Nanobody recognition of a DUF5004 protein

The surface that the nanobody covered on its target, a DUF5004 domain-containing protein from a Saprospiraceae bacterium, was made up of strands, loops and a little helix. It was rich in aromatic and aliphatic side chains, with polar groups scattered among them.

Target sequence: MLLSCEDDISIPDGALQEQIVDLQGSWKVQQVILNGQDVTPLFDFGDIKLTLQMDQGPSDFQIETGDAPFPILTSGTWKYDDPVYPQSISFLSAQNERSVLLAEAPISGNTTFKISFSLGCEDNTYTYIFEKE

Starting nanobody sequence: QVQLVETGGGSVQAGDSLTLSCAASERLSSNYEYGWYRQVPGKEREPVAALLLFGFLTNYADSVEGRFTISRDNAKNTMYLRMSSLKPEDTAVYYCAAESMAFFGGDEDYWGQGTQVTVSS

Here is the predicted structure of the unmutated complex.
């Protein structure tokens, strides 16, 4: 019974026009692809847990990796390149900042997101696929 | 700090085989990937071969696939590039590298000084 009370004339101040993508949560690696090959069975990649916090926007992150390979080894803060239409996120620790590509456009409420990056040169591309716990 | 030392370069004739070695002064973690690169004067350094995910996967440039083999002896912290069926276009300075996957927290890359390989027709 939601159809009868839309305030079709009043427009709230800005809140309904653009919204920050909400990736808050604890995320565990479900799958890792390297150069198009699924390498998930090679390590306990499920030991990788990325916790993203939001406080009126991106704030802190925590990272646990166990013995599985991952490019972010220390906790810090994070941010979007564009909080409404992000194509990348950046991780910041001390004075270092590094960005990874969001391999799919994230949507608030999604149970997965994917990051991609390359090592050395562009011929070794990793994709880590996270699932919300 | 880690030092990488290349050996095994030299002059050979087309069709010959040559094996390059890259010894690391200490063991590196699984967050490092090992590779061979080569550079011809006037061109950018290009990847030749890589050991990915601590040696579980190998990757080769198209120009060397089927002719070159990268491998590692973990007990000796030594990486190898076995080059067979060498061609004059394989002439270059060859570099070994250990490149950190990590963006922070232990993210230093290591490079050897390079070893010349010259292939005469």
């Amino acid at each position: 019974m939601l159809l009868s009370c839309e305030d079709d004339i009043s427009i709230p101040d800005g809140a309904l026009q653009e919204q920050i993508v909400d990736l808050q949560g604890s995320w565990k690696v479900q799958q890792v692809i390297l150069n198009g090959q699924d390498v998930t069975p090679l390590f306990d990649f499920g030991d990788i847990k990325l916790t993203l916090q939001m406080d009126q926007g991106p704030s802190d992150f925590q990272i646990e990796t166990g013995d599985a390979p991952f490019p972010i080894l220390t906790s810090g803060t994070w941010k979007y390149d564009d909080p409404v239409y992000p194509q990348s996120i950046s991780f910041l620790s001390a004075q270092n900042e590094r960005s990874v590509l969001l391999a799919e456009a994230p949507i608030s409420g999604n149970t997965t997101f994917k990051i991609s990056f390359s090592l050395g040169c562009e011929d070794n591309t990793y994709t880590y696929i996270f699932e919300k716990e | 700090q880690v030092q990488l030392v290349e050996t095994g370069g030299g002059s050979v004739q087309a069709g010959d085989s040559l094996t390059l070695s890259c010894a690391a002064s200490e063991r590196l973690s699984s967050n490092y990937e090992y590779g061979w690169y080569r550079q011809v004067p006037g061109k950018e350094r290009e990847p030749v071969a890589a050991l990915l995910l601590f040696g579980f996967l190998t990757n080769y440039a198209d120009s060397v696939e089927g002719r070159f083999t990268i491998s590692r002896d973990n007990a000796k912290n030594t990486m190898y590039l076995r080059m067979s069926s060498l061609k004059p276009e394989d002439t270059a300075v060859y570099y070994c590298a250990a490149e950190s996957m990590a963006f922070f927290g232990g993210d230093e890359d290591y490079w050897g000084q390079g070893t010349q390989v010259t292939v005469s027709s």

At the outset, the binder's CDR2 lay against target L34, V39, L42 and F43, while CDR1 hydrogen-bonded to target F70 and Y126. CDR3 reached across the target loop around P71 toward F91 and R98. Residues are numbered sequentially along each chain, not by an antibody scheme. All structures and binding effects were computed, not measured. Each design was made from, and compared with, the best one so far, called the parent sequence.

Design 1. Once S30N + F56W was introduced, binding was expected to stay level with the parent sequence. Binder N30 gained a hydrogen bond to the backbone of target D67, and the tryptophan rested on target L42 as the phenylalanine had. The added bond and larger ring brought no net benefit, and neither mutation was kept.

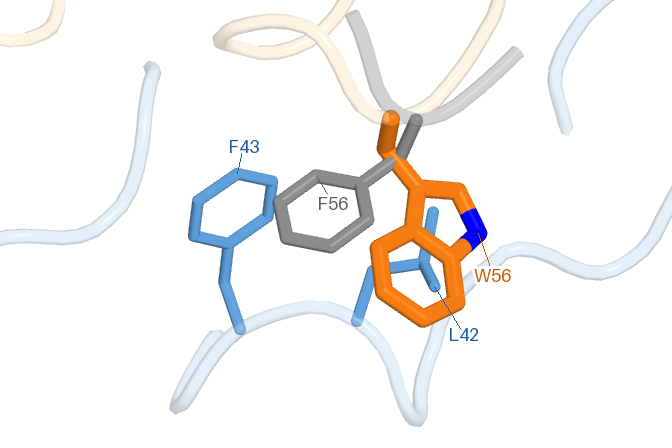
F56W is shown beside target L42 and F43, with the old side chain gray, the new one orange and target residues blue. Here and below, any dashes link polar atoms that lie close in one sampled model; the text follows the consensus of the predictions, so the two can differ.

Design 2. Given A50M + F56H + E99I, the binder was predicted to bind better. Binder H56 met target F43 as well as L42, M50 grazed target N124, and position 99 had no lasting contact before or after. Removing a charge near a nonpolar surface may have helped, but the three effects could not be separated. All three mutations were carried forward.

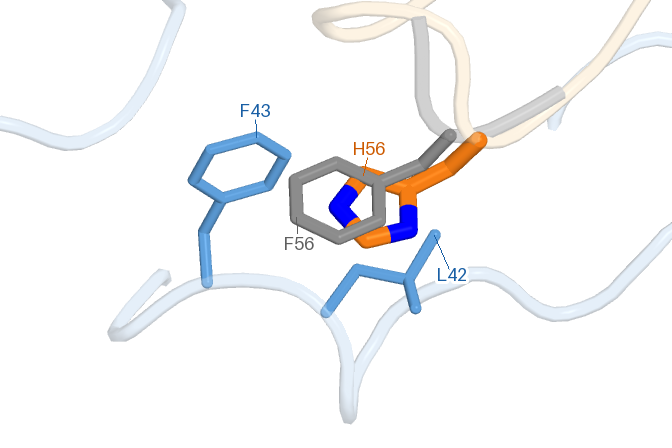
F56H is shown with target L42 and F43.

Design 3. With L53G + L57K + N59D included, the binder was expected to track the parent sequence closely. Both leucines gave up their packing on target L34 and V39, while the backbone of binder G53 hydrogen-bonded to target Y126. Position 59 traded a bond to target N124 for contact with C121. Gains and losses may have cancelled, and the parent sequence stood.

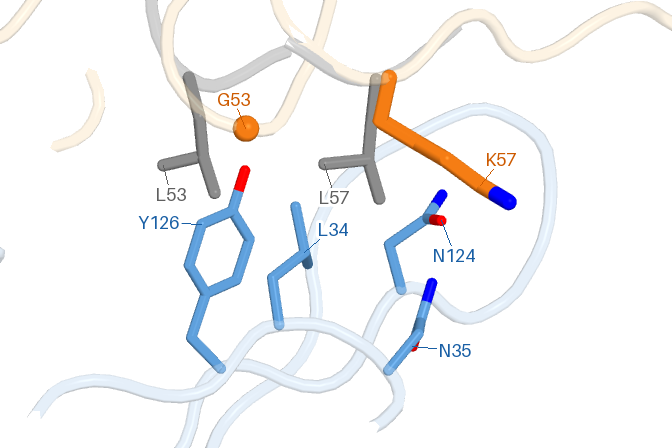
L53G + L57K is shown with target L34, N35, N124 and Y126, the old binder overlaid on the new pose.

Design 4. N59G + A102P + D107E seemed to diminish predicted affinity severely. In the parent sequence, binder N59 bonded to target N124, and A102 lay against target L73, which binder D107 also brushed. The variant could not be placed reliably on the target, so no new contacts were available to explain the loss. It was discarded.

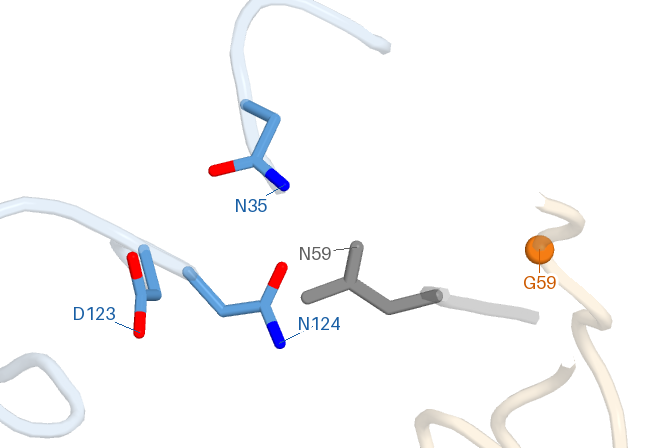
N59G is shown with target N35, D123 and N124.

Design 5. Following S30G, modelled binding was enhanced. The serine had touched target F43, whereas the glycine had no stable partner, and binder A102 eased away from target L73. The contacts did not explain the gain, though glycine may have let CDR1 adopt a more favorable backbone shape. The mutation was kept.

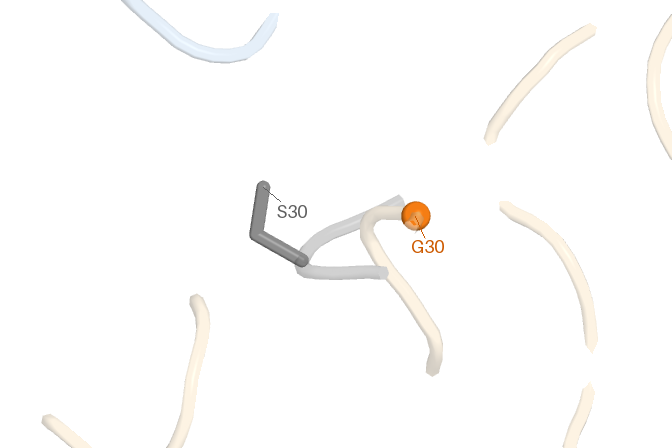
S30G is shown with the old binder overlaid on the new pose and no target residue near enough to draw.

Design 6. Once H56R + I99L + A102G was introduced, binding was expected to decrease. Binder R56 stayed against target F43 but exchanged packing on L42 for a hydrogen bond to its backbone. Binder positions 99 and 102 made only glancing contacts before and after. No single mutation could be blamed, and the set was dropped.

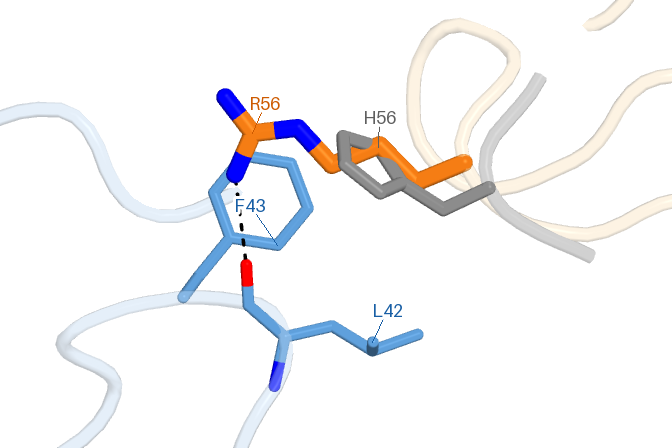
H56R is shown with target L42 and F43.

Design 7. Given L52Q + L53P, the binder was predicted to bind better. The pose shifted, and binder Q52 hydrogen-bonded to target N124 and the C121 backbone, which a leucine side chain cannot do. Binder P53 left the patch around target V39 to meet L119 and bond through its backbone to Y126. Binder F54 moved onto that patch, perhaps replacing the lost leucine. Although binder E33 and N59 lost hydrogen bonds, the pair was carried forward.

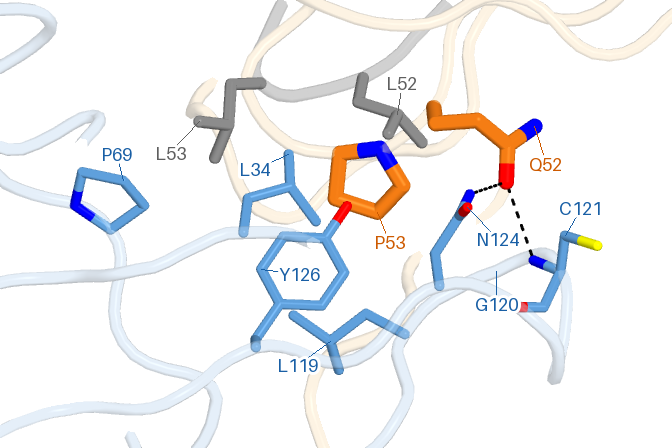
L52Q + L53P is shown with target L34, L119, C121, N124 and Y126.

Design 8. With P53L + F54L included, the binder was expected to outbind the parent sequence. The pose moved again, and binder L53 regained target L34, V39, F43 and P69. Binder L54 kept only target F43 from the phenylalanine's broad footprint. Binder E33 bonded to target N124 and Y126, while Q52 lost its bond to target C121. The smaller residue at 54 may have suited a pose in which L53 filled the patch. This became the parent sequence.

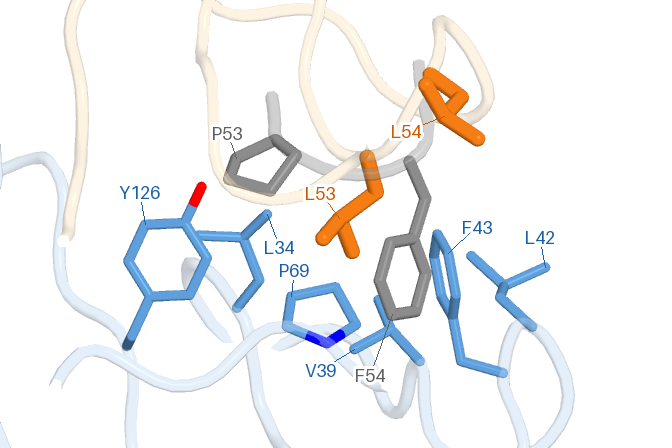
P53L + F54L is shown with target L34, V39, F43 and P69, the old binder overlaid on the new pose.

Design 9. M50A + L54F seemed to diminish predicted affinity sharply. Neither residue at binder position 50 held a target contact. The phenylalanine reached target P69 as well as F43, but binder L57 came off target Q37 and V39. Crowding beside binder L53 or lost internal support from the methionine were both possible causes. The pair was rejected.

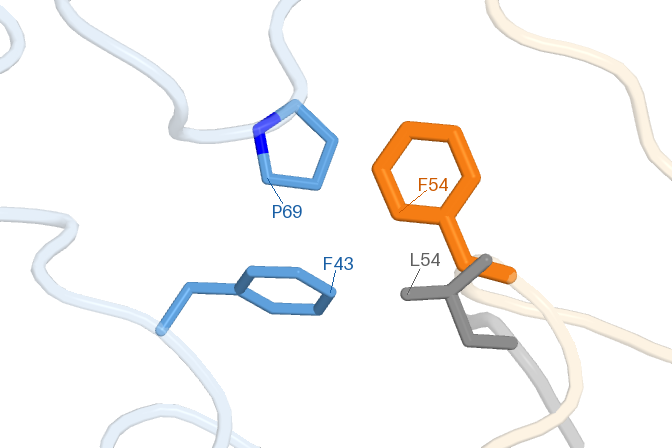
L54F is shown with target F43 and P69.

Design 10. Following F103K, computed binding was enhanced. The phenylalanine had lain against target P71, I72, R98 and V100, with a backbone hydrogen bond to P71. The lysine made no persistent contact, and binder A102 settled onto target P71. Lysine suits a position facing solvent, but the contacts alone did not account for the gain. The mutation was retained.

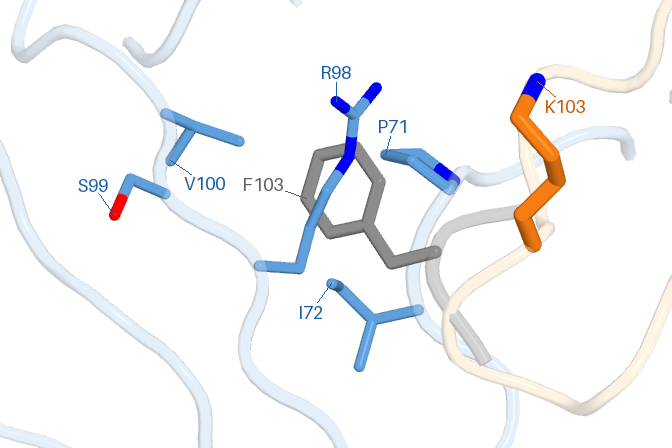
F103K is shown with target P71, I72, R98 and V100.

Design 11. Once L53D was introduced, binding was expected to fall steeply. The leucine had covered target L34, V39, F43 and P69, and the aspartate engaged none of them. Binder N31 and H56 also lost their holds on target F70 and L42, respectively. Burying a carboxylate against this nonpolar patch was probably too costly, and leucine stayed.

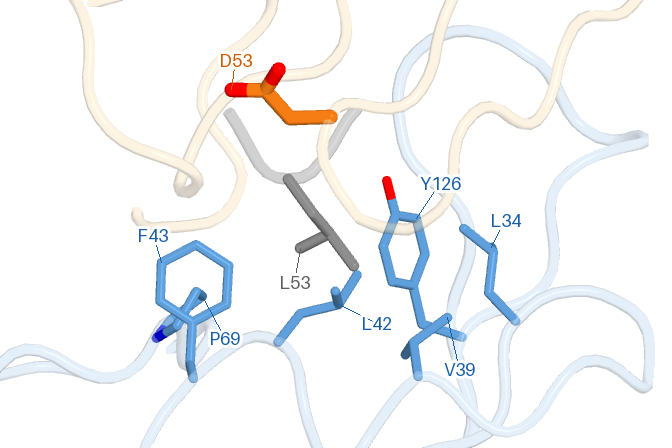
L53D is shown with target L34, V39, F43 and P69.

Design 12. Given F104P, the binder was predicted to bind about as well as before. The phenylalanine had fitted among target I72, T74, F91 to S93 and N96 to R98, whereas proline met only target R98 and L119. New hydrogen bonds from the backbones of binder M101 and A102 to target R98 and N96 may have compensated. The parent sequence was unchanged.

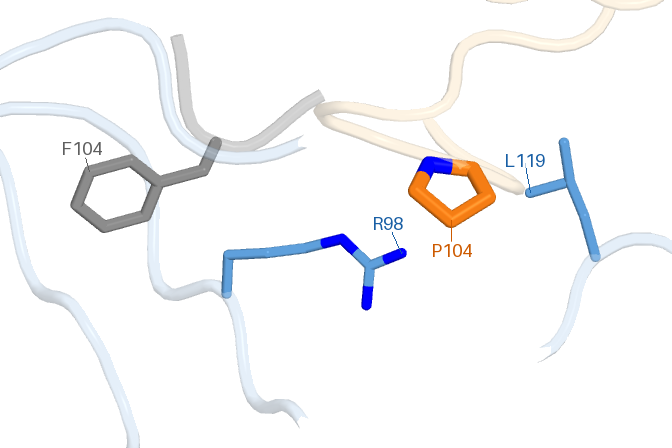
F104P is shown with target R98 and L119, the old binder overlaid on the new pose.

Design 13. With A102L included, the binder was expected to underperform the parent sequence. Alanine had touched target P71 and L73, but the larger leucine touched only L73. The extra bulk apparently fitted less well against this target loop, and alanine was kept.

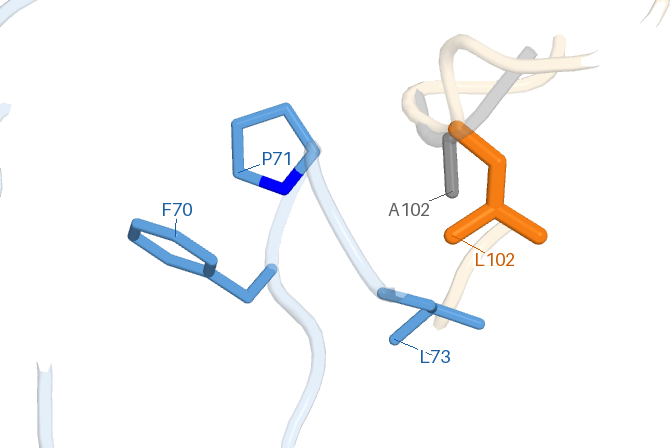
A102L is shown with target F70, P71 and L73.

Design 14. M101I seemed to diminish modelled affinity. Like the methionine, isoleucine contacted target P69, F70, F117 and Y126. It lost target P71 but gained L119 and a backbone hydrogen bond to R98. The flexible, unbranched methionine may have followed this surface more closely despite those additions, and it remained.

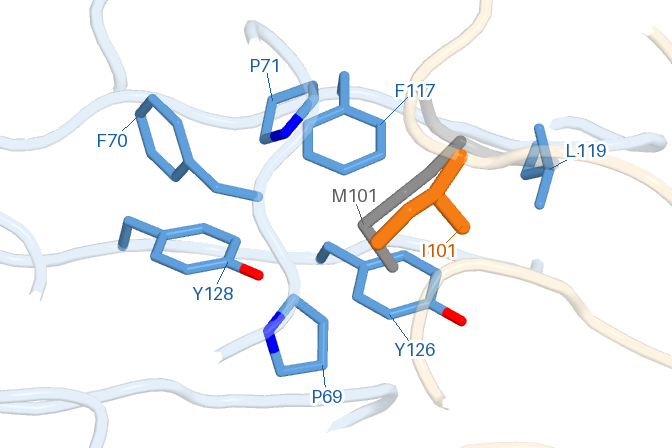
M101I is shown with target P69, F70, P71, F117, L119 and Y126.

Design 15. Following L57T, predicted binding was essentially unaltered. The leucine had rested on target L34, Q37 and V39, which the shorter threonine only skimmed. That packing therefore appeared to contribute little. The mutation was not adopted.

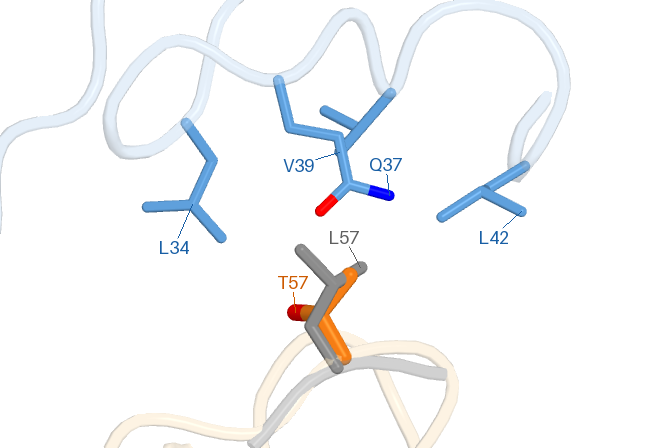
L57T is shown with target L34, Q37, V39 and L42.

Design 16. Once L53P was introduced alone, binding was expected to decrease greatly. It removed the side chain covering target L34, V39, F43 and P69, and no dependable pose emerged. In design 7, proline had been accompanied by binder F54, which took over much of that patch. The smaller L54 presumably could not do the same. The mutation was discarded.

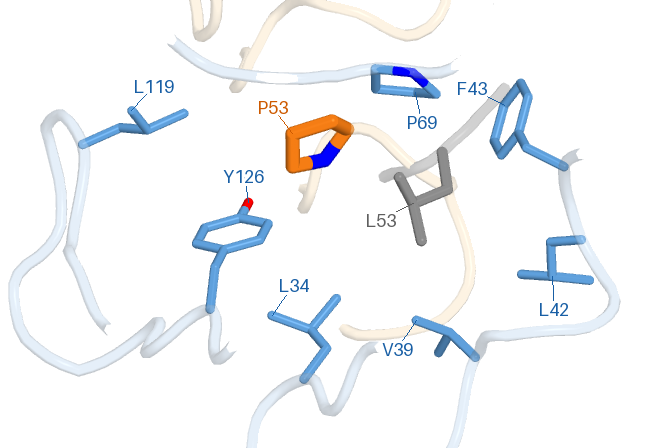
L53P is shown with target L34, V39, F43, P69 and Y126.

Design 17. Given S100P, the binder was predicted to bind far worse. Both serine and proline only brushed target L119. Other CDR3 residues gained contacts, but binder E33 lost its packing on target Y126, and binder L57 left target Q37 and V39. Proline's constrained backbone may have reshaped the loop and unsettled the wider interface. Serine was retained.

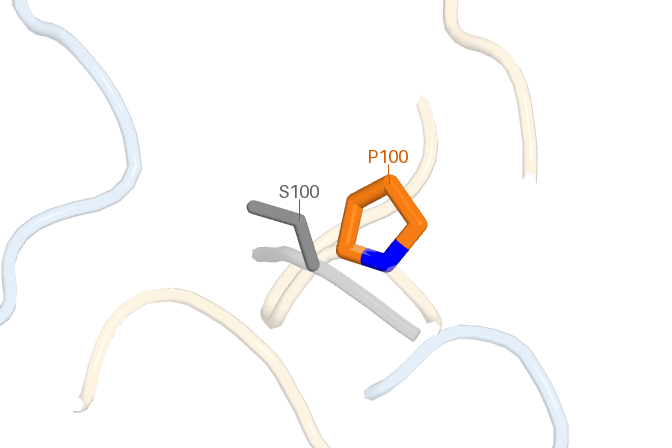
S100P is shown with no target residue near enough to draw.

Design 18. With N31V included, the binder was expected to fall short of the parent sequence. The asparagine had hydrogen-bonded to the backbone of target F70. Valine, whose side chain cannot do so, leaned instead on target P69, which binder L53 no longer reached. Nonpolar contact seemed a poor substitute for the bond, and the mutation was dropped.

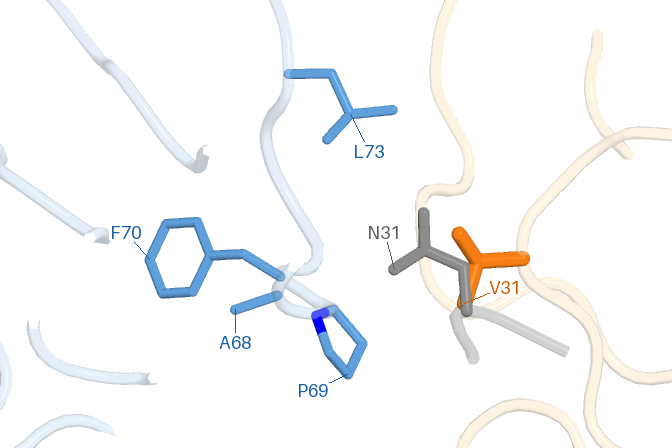
N31V is shown with target A68, P69, F70 and L73.

The best sequence overall was design 10, which differed from the start by S30G + A50M + L52Q + F54L + F56H + E99I + F103K. Its interface was modelled with confidence, and it was predicted to bind far better than the starting nanobody.

Final nanobody sequence: QVQLVETGGGSVQAGDSLTLSCAASERLSGNYEYGWYRQVPGKEREPVAMLQLLGHLTNYADSVEGRFTISRDNAKNTMYLRMSSLKPEDTAVYYCAAISMAKFGGDEDYWGQGTQVTVSS

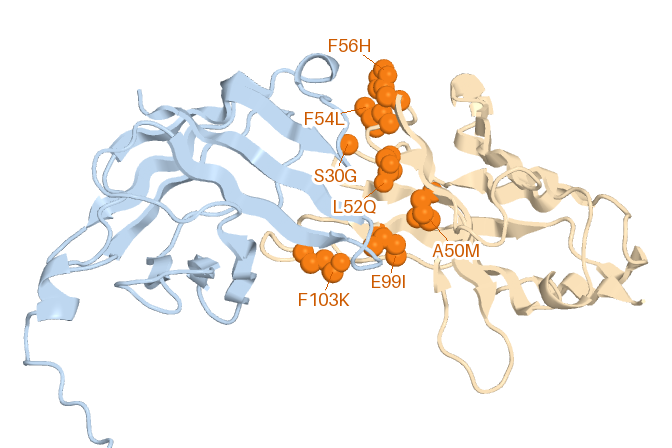
The final complex is shown with the target pale blue, the binder pale orange and the side chains that differ from the start as orange spheres.

The predictions favored a binder with two well-fitted nonpolar anchors: leucine at 53 on target L34, V39, F43 and P69, and methionine at 101 between the target's P69 to P71 loop and its F117 and Y126. Beside these they favored a small alanine at binder 102 and an asparagine at 31 bonding to the target F70 backbone. Binder E33 and Q52 supplied hydrogen bonds around target N124, though neither was tested alone. Binder M50, L54, H56 and I99 likewise had support only in combination.

More contact did not always mean better predicted binding. Glycine at binder 30 and lysine at 103 were preferred despite losing contacts, and the packing of binder L57 and F104 could be reduced with little effect. The mutations to avoid in this binder were aspartate at 53, proline at 53 when leucine occupied 54, proline at 100, and the joint return to A50 and F54. The combination N59G + A102P + D107E was also heavily penalized, and the predictions went less strongly against branched aliphatic side chains at 31, 101 and 102.